Researcher: The target is a 4-oxalocrotonate tautomerase-like domain-containing protein: MPTLEVYLPQGHADDRKASLIQGLTQATVDAIGAPAESVRILLSELPATNIGLGGKLTPAGLPVIIAILIAGRTDAQKEALIAALSETSVAVLDVPLQATRVIIKDIPNTSFGLGGQTARALGR

The starting binder is a nanobody: QLQLVESGGGLVQAGGSMRLSCAASGTISGYEMGWHRQAPGKQRELVAKIYRGATLYDDSVKGRFTISRDNTKNTVYLQMNSLKVEDTAVYYCAATGLRGGGKTYWGQGTQVTVSS

Predicted complex (target, then binder):
Amino acid sequence: MPTLEVYLPQGHADDRKASLIQGLTQATVDAIGAPAESVRILLSELPATNIGLGGKLTPAGLPVIIAILIAGRTDAQKEALIAALSETSVAVLDVPLQATRVIIKDIPNTSFGLGGQTARALGR
Amino acid sequence: QLQLVESGGGLVQAGGSMRLSCAASGTISGYEMGWHRQAPGKQRELVAKIYRGATLYDDSVKGRFTISRDNTKNTVYLQMNSLKVEDTAVYYCAATGLRGGGKTYWGQGTQVTVSS
């Protein structure tokens, strides 16, 4: 049940953001086999004055994707996820590959809640 | 060496519909697939592209054209509805690898002519 926090600059049209959500969902399905309906994506748009890299304001500090996963995926699956999310960002946002940053956070199944129950209590 | 072959072009009246196909010689699942067009005396321009279910369209075709792909058949489609005379062009299929300065492979093109 992956949760993606996606930070991107303001200014993208609504249909581009919709395409990004579709592409990042499919990238997650392809890379780690998660069901598409279990993938949650939150887009956060930042104004140019809120994006820094190397001490300077620049849109080159984005996109950043934080992928929160229940622990248990292999190193190969994580590599595939990083690549697929990065490539999707390039395709949809027209950014250079080097501008993409993907961070994977593994969490225990006791630290993920759905409907008031832990993922462990739900058999996950 | 990926090879791309377009088909389905021809003559159509304004307001009509047409579907283009692009058959690839190999696996397309890792590629960004796209359709471009070139009208006489103009630069080749992007029409639509698709990667992992993400689609993007040029503003001039939004709501009228739909790109899709079938990875099991290594085929990409462009459904063109509500055609206008200004859609007249040679349409090219493209496949782009997104890693390492990715190379673009081009088809030979298929003519679409929209008559008034």

Where do they meet?

Modeller: On a mostly helical target surface, where Ala27, Ala91 and Val92 lie among the acidic Asp15, Asp30, Glu87 and Asp94. The nanobody uses its CDR2 and CDR3 loops, plus framework Lys62. Numbering is sequential along each chain, not an antibody scheme. All structures and binding effects here are computed, not measured. Each trial mutates the reference, the best nanobody so far.

Researcher: If we change arginine 52 to tyrosine, does binding suffer?

Modeller: Yes, predicted binding suffers greatly. In CDR2, Arg52 lies against target Gln26 and Ala27 and forms salt bridges with Asp30 and Glu87. Neutral tyrosine cannot pair charges, which may explain why the variant has no reliable pose.

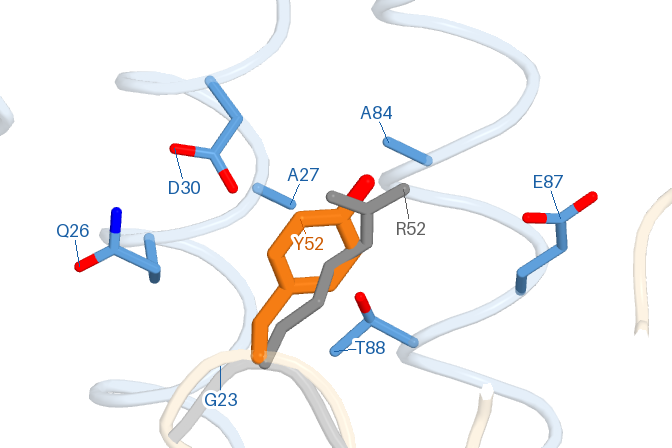
Arginine 52 (gray) to tyrosine (orange), with target residues including Asp30 and Glu87 in blue. Here and below, any dashes link polar atoms that lie close in one sampled model; a bond that most other predictions lack is treated as absent in the text.

Researcher: Is binding impaired by tyrosine 51 to leucine, leucine 56 to valine and threonine 96 to isoleucine?

Modeller: Not at all; it's predicted to improve, making this the reference. In CDR2, Leu51 still touches target Glu87 and Ala91, without tyrosine's Glu87 hydrogen bond or Thr88 contact. Val56 keeps target Arg16 but loses Val92, and CDR3 position 96 makes no lasting contact either way. Binder Glu32 newly meets target Ala91, but the contacts don't clearly explain the gain.

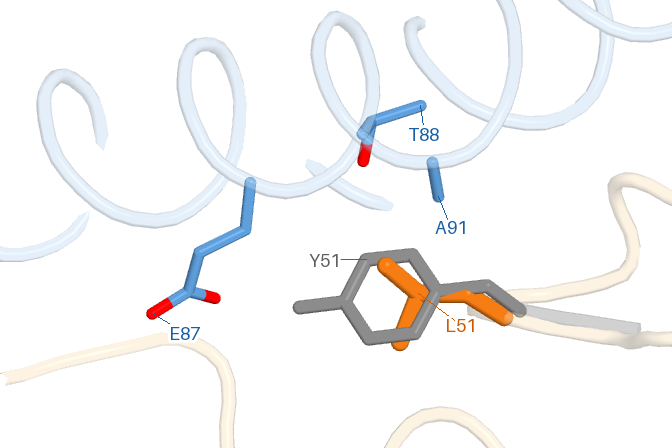
Tyrosine 51 to leucine, beside target Glu87, Thr88 and Ala91.

Researcher: Does serine 29 to isoleucine strengthen or weaken the complex?

Modeller: Neither, in the model, so serine stays. Neither side chain steadily reaches the target from this CDR1 position.

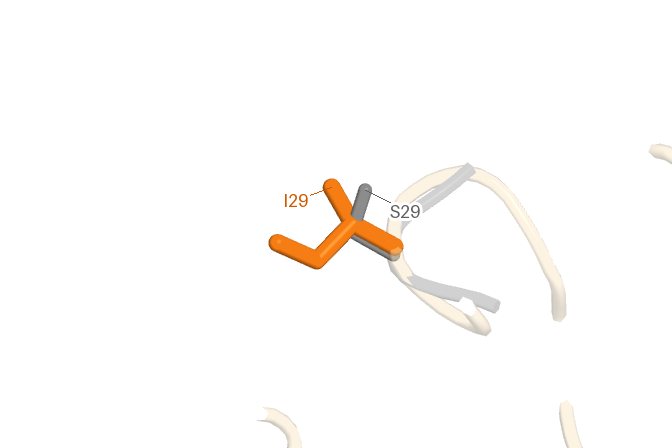
Serine 29 to isoleucine, with no target residue close enough to draw.

Researcher: Are lysine 49 to asparagine, arginine 52 to glutamine and alanine 54 to serine likely to harm binding?

Modeller: Yes, severe harm is predicted, with no dependable pose. In the reference's CDR2, Lys49 pairs with target Asp94 and hydrogen-bonds to Ala91's backbone, while Ala54 rests on target Ser19. Removing two positive charges facing an acidic surface is a plausible cause.

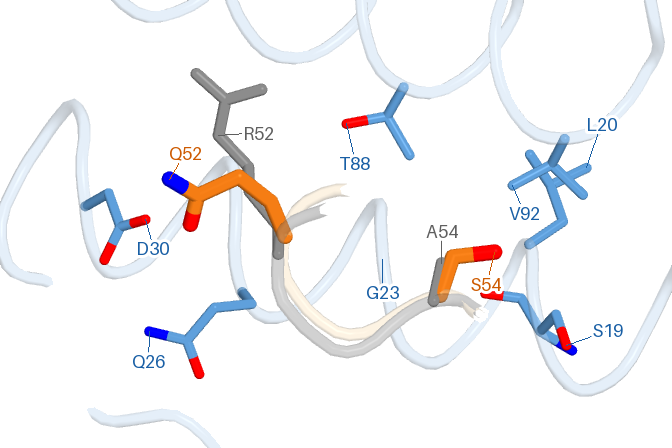
Arginine 52 to glutamine and alanine 54 to serine, overlaid on the reference pose near target Ser19 and Asp30.

Researcher: Arginine 52 to serine: keep or toss?

Modeller: Toss; computed binding worsens sharply, and placement becomes uncertain. Serine is uncharged and probably too short to replace arginine's salt bridges or its packing against target Gln26, Ala27 and Ala84.

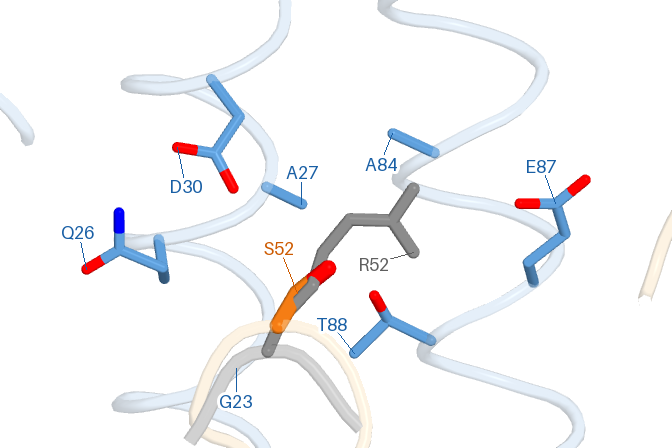
Arginine 52 to serine, near target Asp30, Ala84 and Glu87.

Researcher: True or false: leucine 51 to valine, arginine 52 to proline and threonine 55 to isoleucine would outperform the reference.

Modeller: False; the variant is predicted to fall far short, without a trustworthy pose. Arginine's charge goes, and proline may distort CDR2, where Thr55 makes a backbone hydrogen bond to target Ser19.

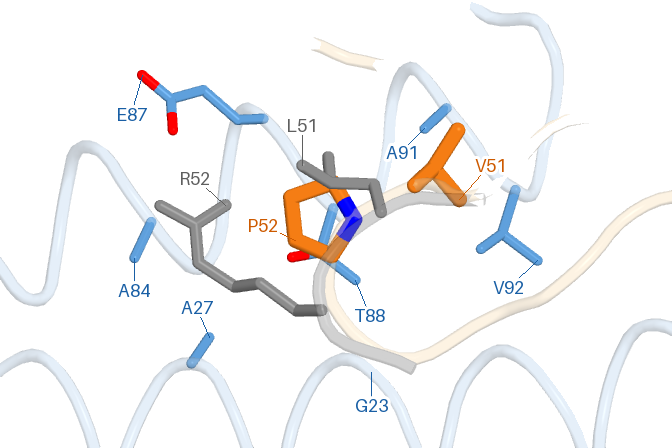
Arginine 52 to proline and leucine 51 to valine, overlaid on the reference pose near target Glu87 and Ala91.

Researcher: If we change glycine 53 to glutamine, valine 56 to tyrosine and leucine 98 to tyrosine, does binding suffer?

Modeller: Yes, heavily, by prediction. In the reference, Gly53 grazes target Gln22, Val56 meets target Arg16, and CDR3's Leu98 leans on target Glu87. Larger replacements may crowd the interface, but no credible pose confirms that.

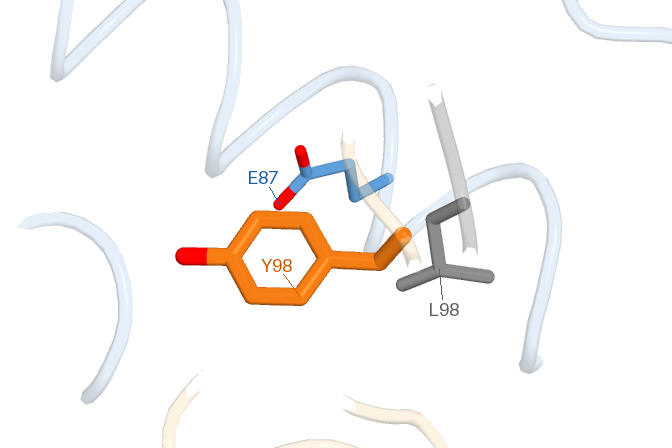
Leucine 98 to tyrosine, overlaid on the reference pose beside target Glu87.

Researcher: Is binding impaired by glutamate 32 to arginine, lysine 49 to methionine and alanine 54 to tyrosine?

Modeller: Yes, badly impaired in the model, which cannot place the variant reliably. Methionine cannot replace lysine's salt bridge to target Asp94, tyrosine may not fit against target Ser19, and arginine reverses a CDR1 charge beside target Ala91. Their effects can't be separated.

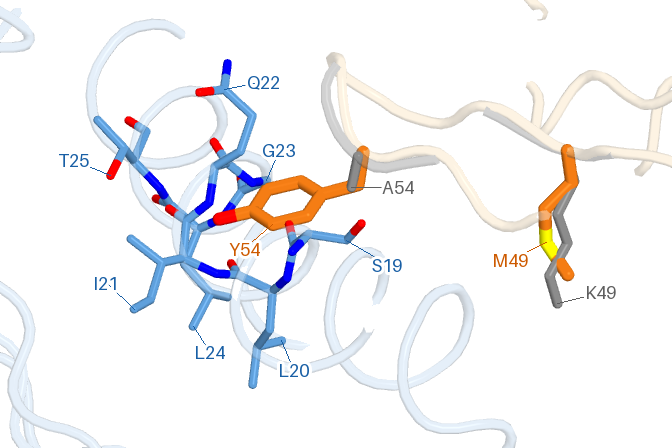
Alanine 54 to tyrosine and lysine 49 to methionine, overlaid on the reference pose with target Ser19 and Gly23.

Researcher: Do glutamate 32 to methionine, arginine 52 to asparagine and leucine 98 to arginine strengthen or weaken the complex?

Modeller: They weaken the modelled complex. Met32 and Arg98 preserve contact with target Ala91 and Glu87, respectively. Asn52 hydrogen-bonds to target Thr88, probably a poor exchange for arginine's salt bridges and packing, and binder Ala54 leaves target Ser19.

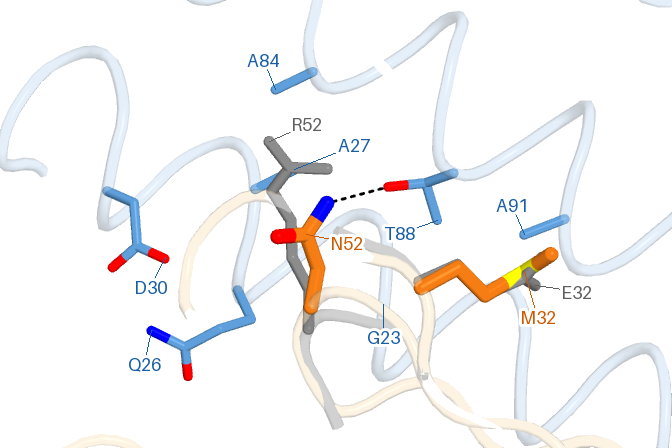
Arginine 52 to asparagine and glutamate 32 to methionine, with target Asp30, Thr88 and Ala91.

Researcher: Are glutamate 32 to glutamine, arginine 52 to serine and leucine 98 to isoleucine likely to be harmful?

Modeller: Yes, they're expected to be very harmful. Gln32 adds a hydrogen bond to target Ala91's backbone, and Ile98 reaches target Val90. But Ser52 only brushes target Gln26 and Asp30, and Ala54 loses target Ser19. The additions apparently cannot compensate.

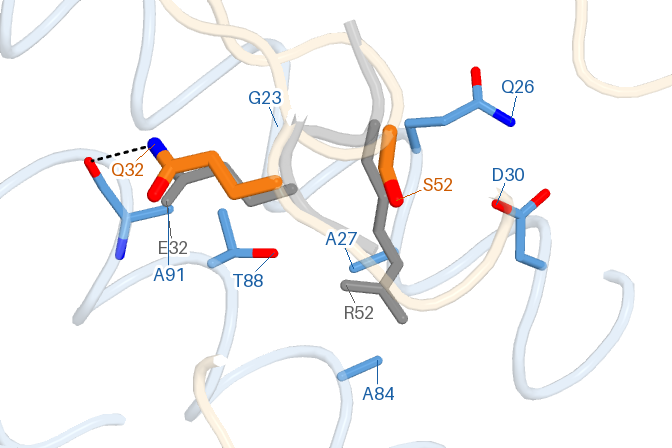
Arginine 52 to serine and glutamate 32 to glutamine, with target Gln26, Asp30 and Ala91.

Researcher: Leucine 98 to glycine: keep or toss?

Modeller: Either; predicted binding is about the same, so the reference stands. Glycine hardly reaches target Glu87, binder Arg99 loses its salt bridge there, and binder Glu32 leaves target Ala91. Those contacts seem dispensable.

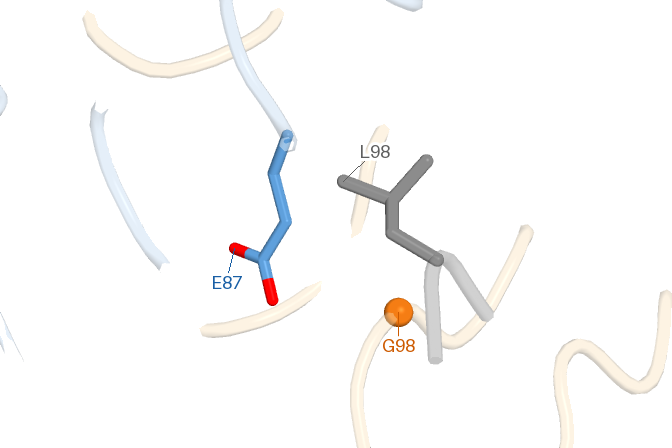
Leucine 98 to glycine, beside target Glu87.

Researcher: True or false: arginine 52 to serine, threonine 55 to valine and leucine 98 to asparagine would outperform the reference.

Modeller: False; computed binding is far worse, with no convincing pose. Ser52 alone does similar damage, so this says little about replacing Thr55 at target Ser19 or Leu98 at target Glu87.

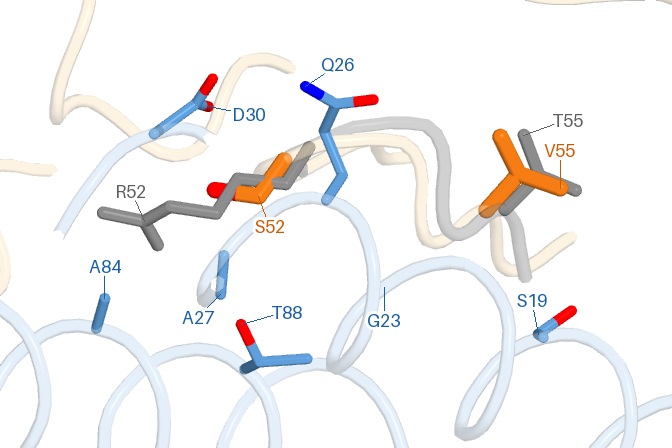
Arginine 52 to serine and threonine 55 to valine, with target Ser19 and Asp30.

Researcher: If we change glycine 30 to histidine, glutamate 32 to serine and threonine 104 to aspartate, does binding suffer?

Modeller: No, predicted binding actually improves, and this becomes the reference. Positions 30 in CDR1 and 104 in CDR3 make no stable contact before or after, and Ser32 only skims target Ala91, where glutamate packs. The contacts don't explain the gain.

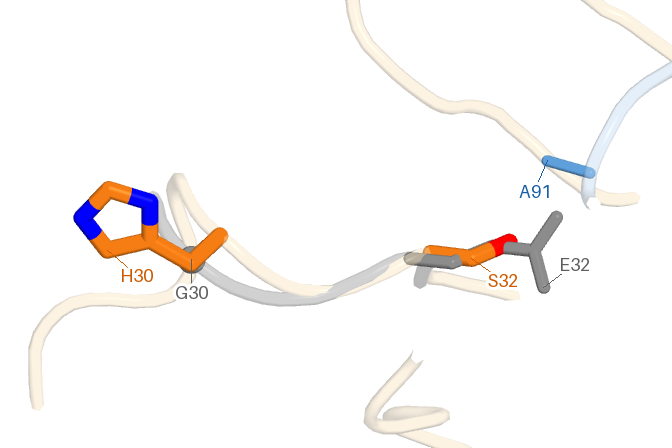
Glutamate 32 to serine and glycine 30 to histidine, with target Ala91.

Researcher: Is binding impaired by leucine 51 to alanine, arginine 52 to tyrosine and aspartate 104 to threonine?

Modeller: Yes, the model has it impaired. Tyr52 retains arginine's packing and hydrogen-bonds to target Glu87, but the salt bridges go. Ala51 merely grazes target Gly23 and Ala91, and Gly53 loses the backbone hydrogen bond it makes to target Gln22 in this reference. Position 104 stays out of contact.

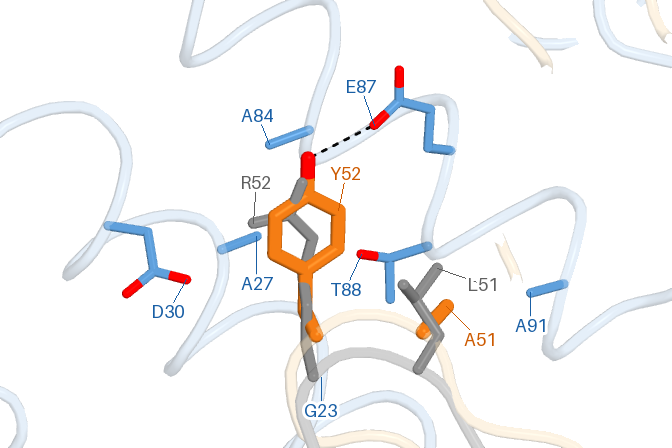
Arginine 52 to tyrosine and leucine 51 to alanine, with target Asp30, Glu87 and Ala91.

Researcher: Does arginine 52 to tyrosine alone strengthen or weaken this reference's complex?

Modeller: It's predicted to weaken it. The ring covers target Gly23, Gln26, Ala27, Asp30 and Ala84, yet packing apparently cannot replace charge pairing. Binder Gly53 also loses its bond to target Gln22, and Val56 its regained contact with target Val92.

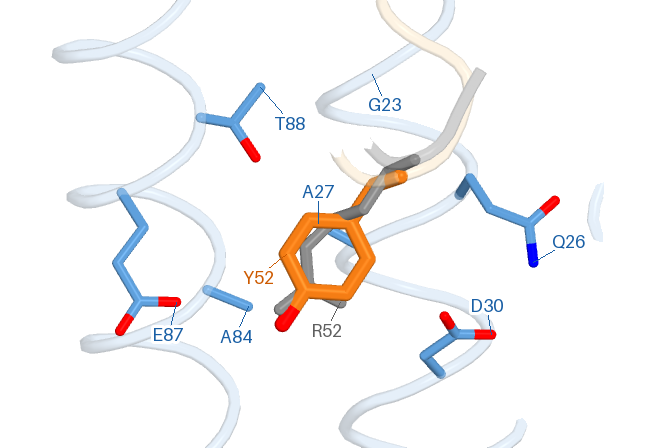
Arginine 52 to tyrosine, among target Gly23, Gln26, Ala27, Asp30 and Ala84.

Researcher: Are tyrosine 31 to leucine, serine 32 to isoleucine and aspartate 104 to threonine likely to be harmful?

Modeller: No, they're predicted to be neutral, and the reference stays. Ile32 sits against target Ala91 and Leu98 gains target Val90, perhaps offsetting Gly53's lost bond to target Gln22. Positions 31 and 104 have no steady contact either way.

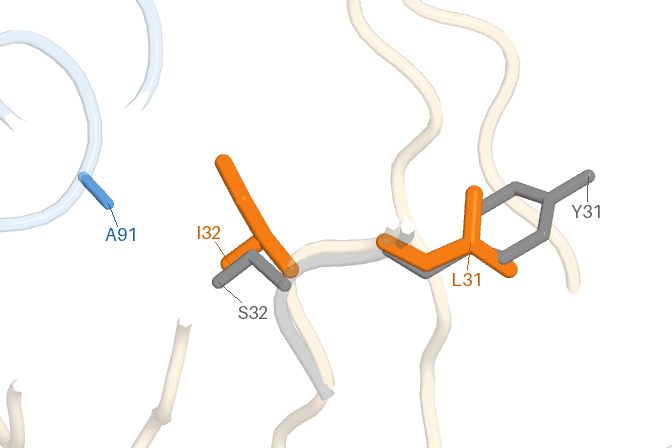
Serine 32 to isoleucine and tyrosine 31 to leucine, with target Ala91.

Researcher: Leucine 51 to histidine: keep or toss?

Modeller: Keep; modelled binding improves, giving a new reference. His51 holds target Ala91 and trades Glu87 for Thr88, while Leu98 gains target Val90. A compact polar ring may suit this partly polar patch better than leucine.

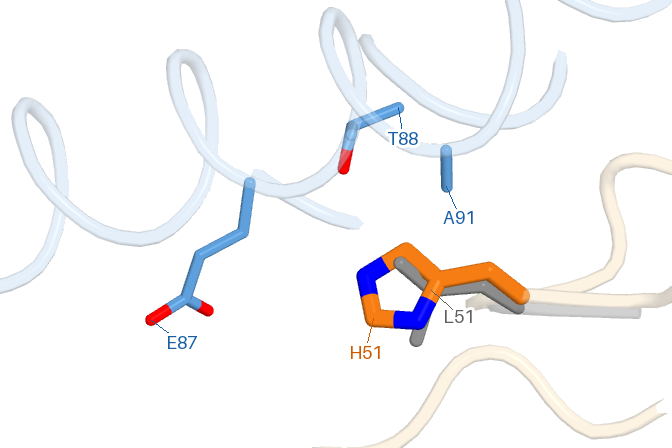
Leucine 51 to histidine, beside target Glu87, Thr88 and Ala91.

Researcher: True or false: histidine 51 to methionine, alanine 54 to glutamine and arginine 99 to valine would outperform the reference.

Modeller: False; predicted binding is far poorer, and the pose unresolved. The ring against target Thr88 goes, as does Arg99's salt bridge to target Glu87, and glutamine may crowd target Ser19. No single mutation can be blamed.

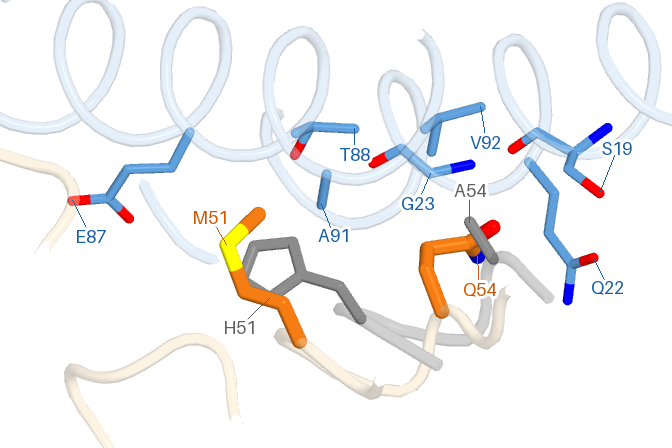
Histidine 51 to methionine and alanine 54 to glutamine, overlaid on the reference pose near target Ser19 and Thr88.

Researcher: If we change serine 29 to isoleucine, tyrosine 31 to leucine and arginine 52 to tyrosine, does binding suffer?

Modeller: Yes, greatly, in the prediction. Ile29 just brushes target Asp30, Leu31 stays out of contact, and Tyr52 packs without salt bridges. Binder His51 and Arg99 gain target Glu87 and Leu97, respectively, while binder Ala54 and Leu98 lose target Ser19 and Ala91. The missing arginine probably contributes.

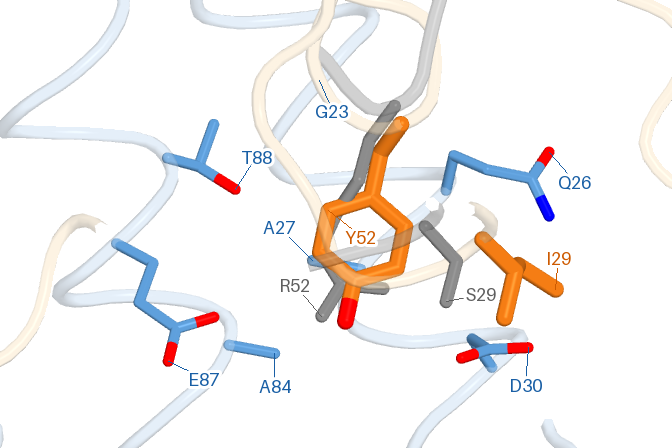
Arginine 52 to tyrosine and serine 29 to isoleucine, with target Gln26, Asp30 and Glu87.

Researcher: Which design is best overall?

Modeller: The one carrying His30, Ser32, His51, Val56, Ile96 and Asp104, with a confidently modelled interface and far better predicted binding than the start: QLQLVESGGGLVQAGGSMRLSCAASGTISHYSMGWHRQAPGKQRELVAKIHRGATVYDDSVKGRFTISRDNTKNTVYLQMNSLKVEDTAVYYCAAIGLRGGGKDYWGQGTQVTVSS

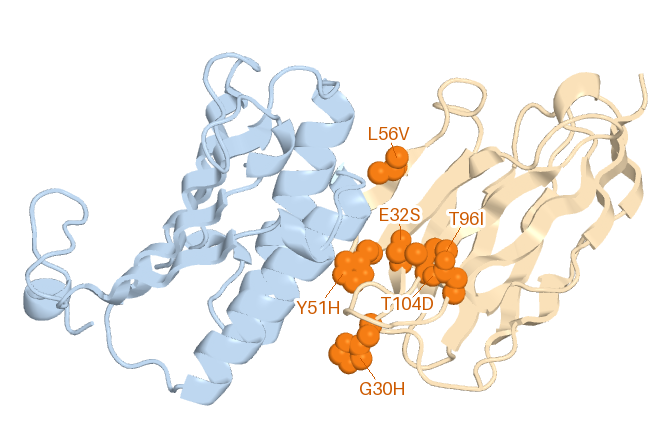
The final complex, with the target pale blue, the binder pale orange and side chains differing from the start as orange spheres.

Researcher: What does this target want from a binder?

Modeller: The predictions favor positive side chains facing its acids, above all Arg52 between target Asp30 and Glu87; every variant replacing it fares worse. Binder Lys49 and Lys62 pair with target Asp94 and Asp15, though neither is tested alone. Histidine is favored over leucine at binder position 51, against target Thr88 and Ala91. Small Ala54 and Thr55's backbone bond engage target Ser19, while Val56 covers target Arg16 and Val92. Binder positions 29, 32 and 98 look more tolerant.

The predictions argue against trading CDR2's positive charges for extra packing and, less certainly because those mutations come in groups, against bulky side chains at binder positions 53, 54 and 56.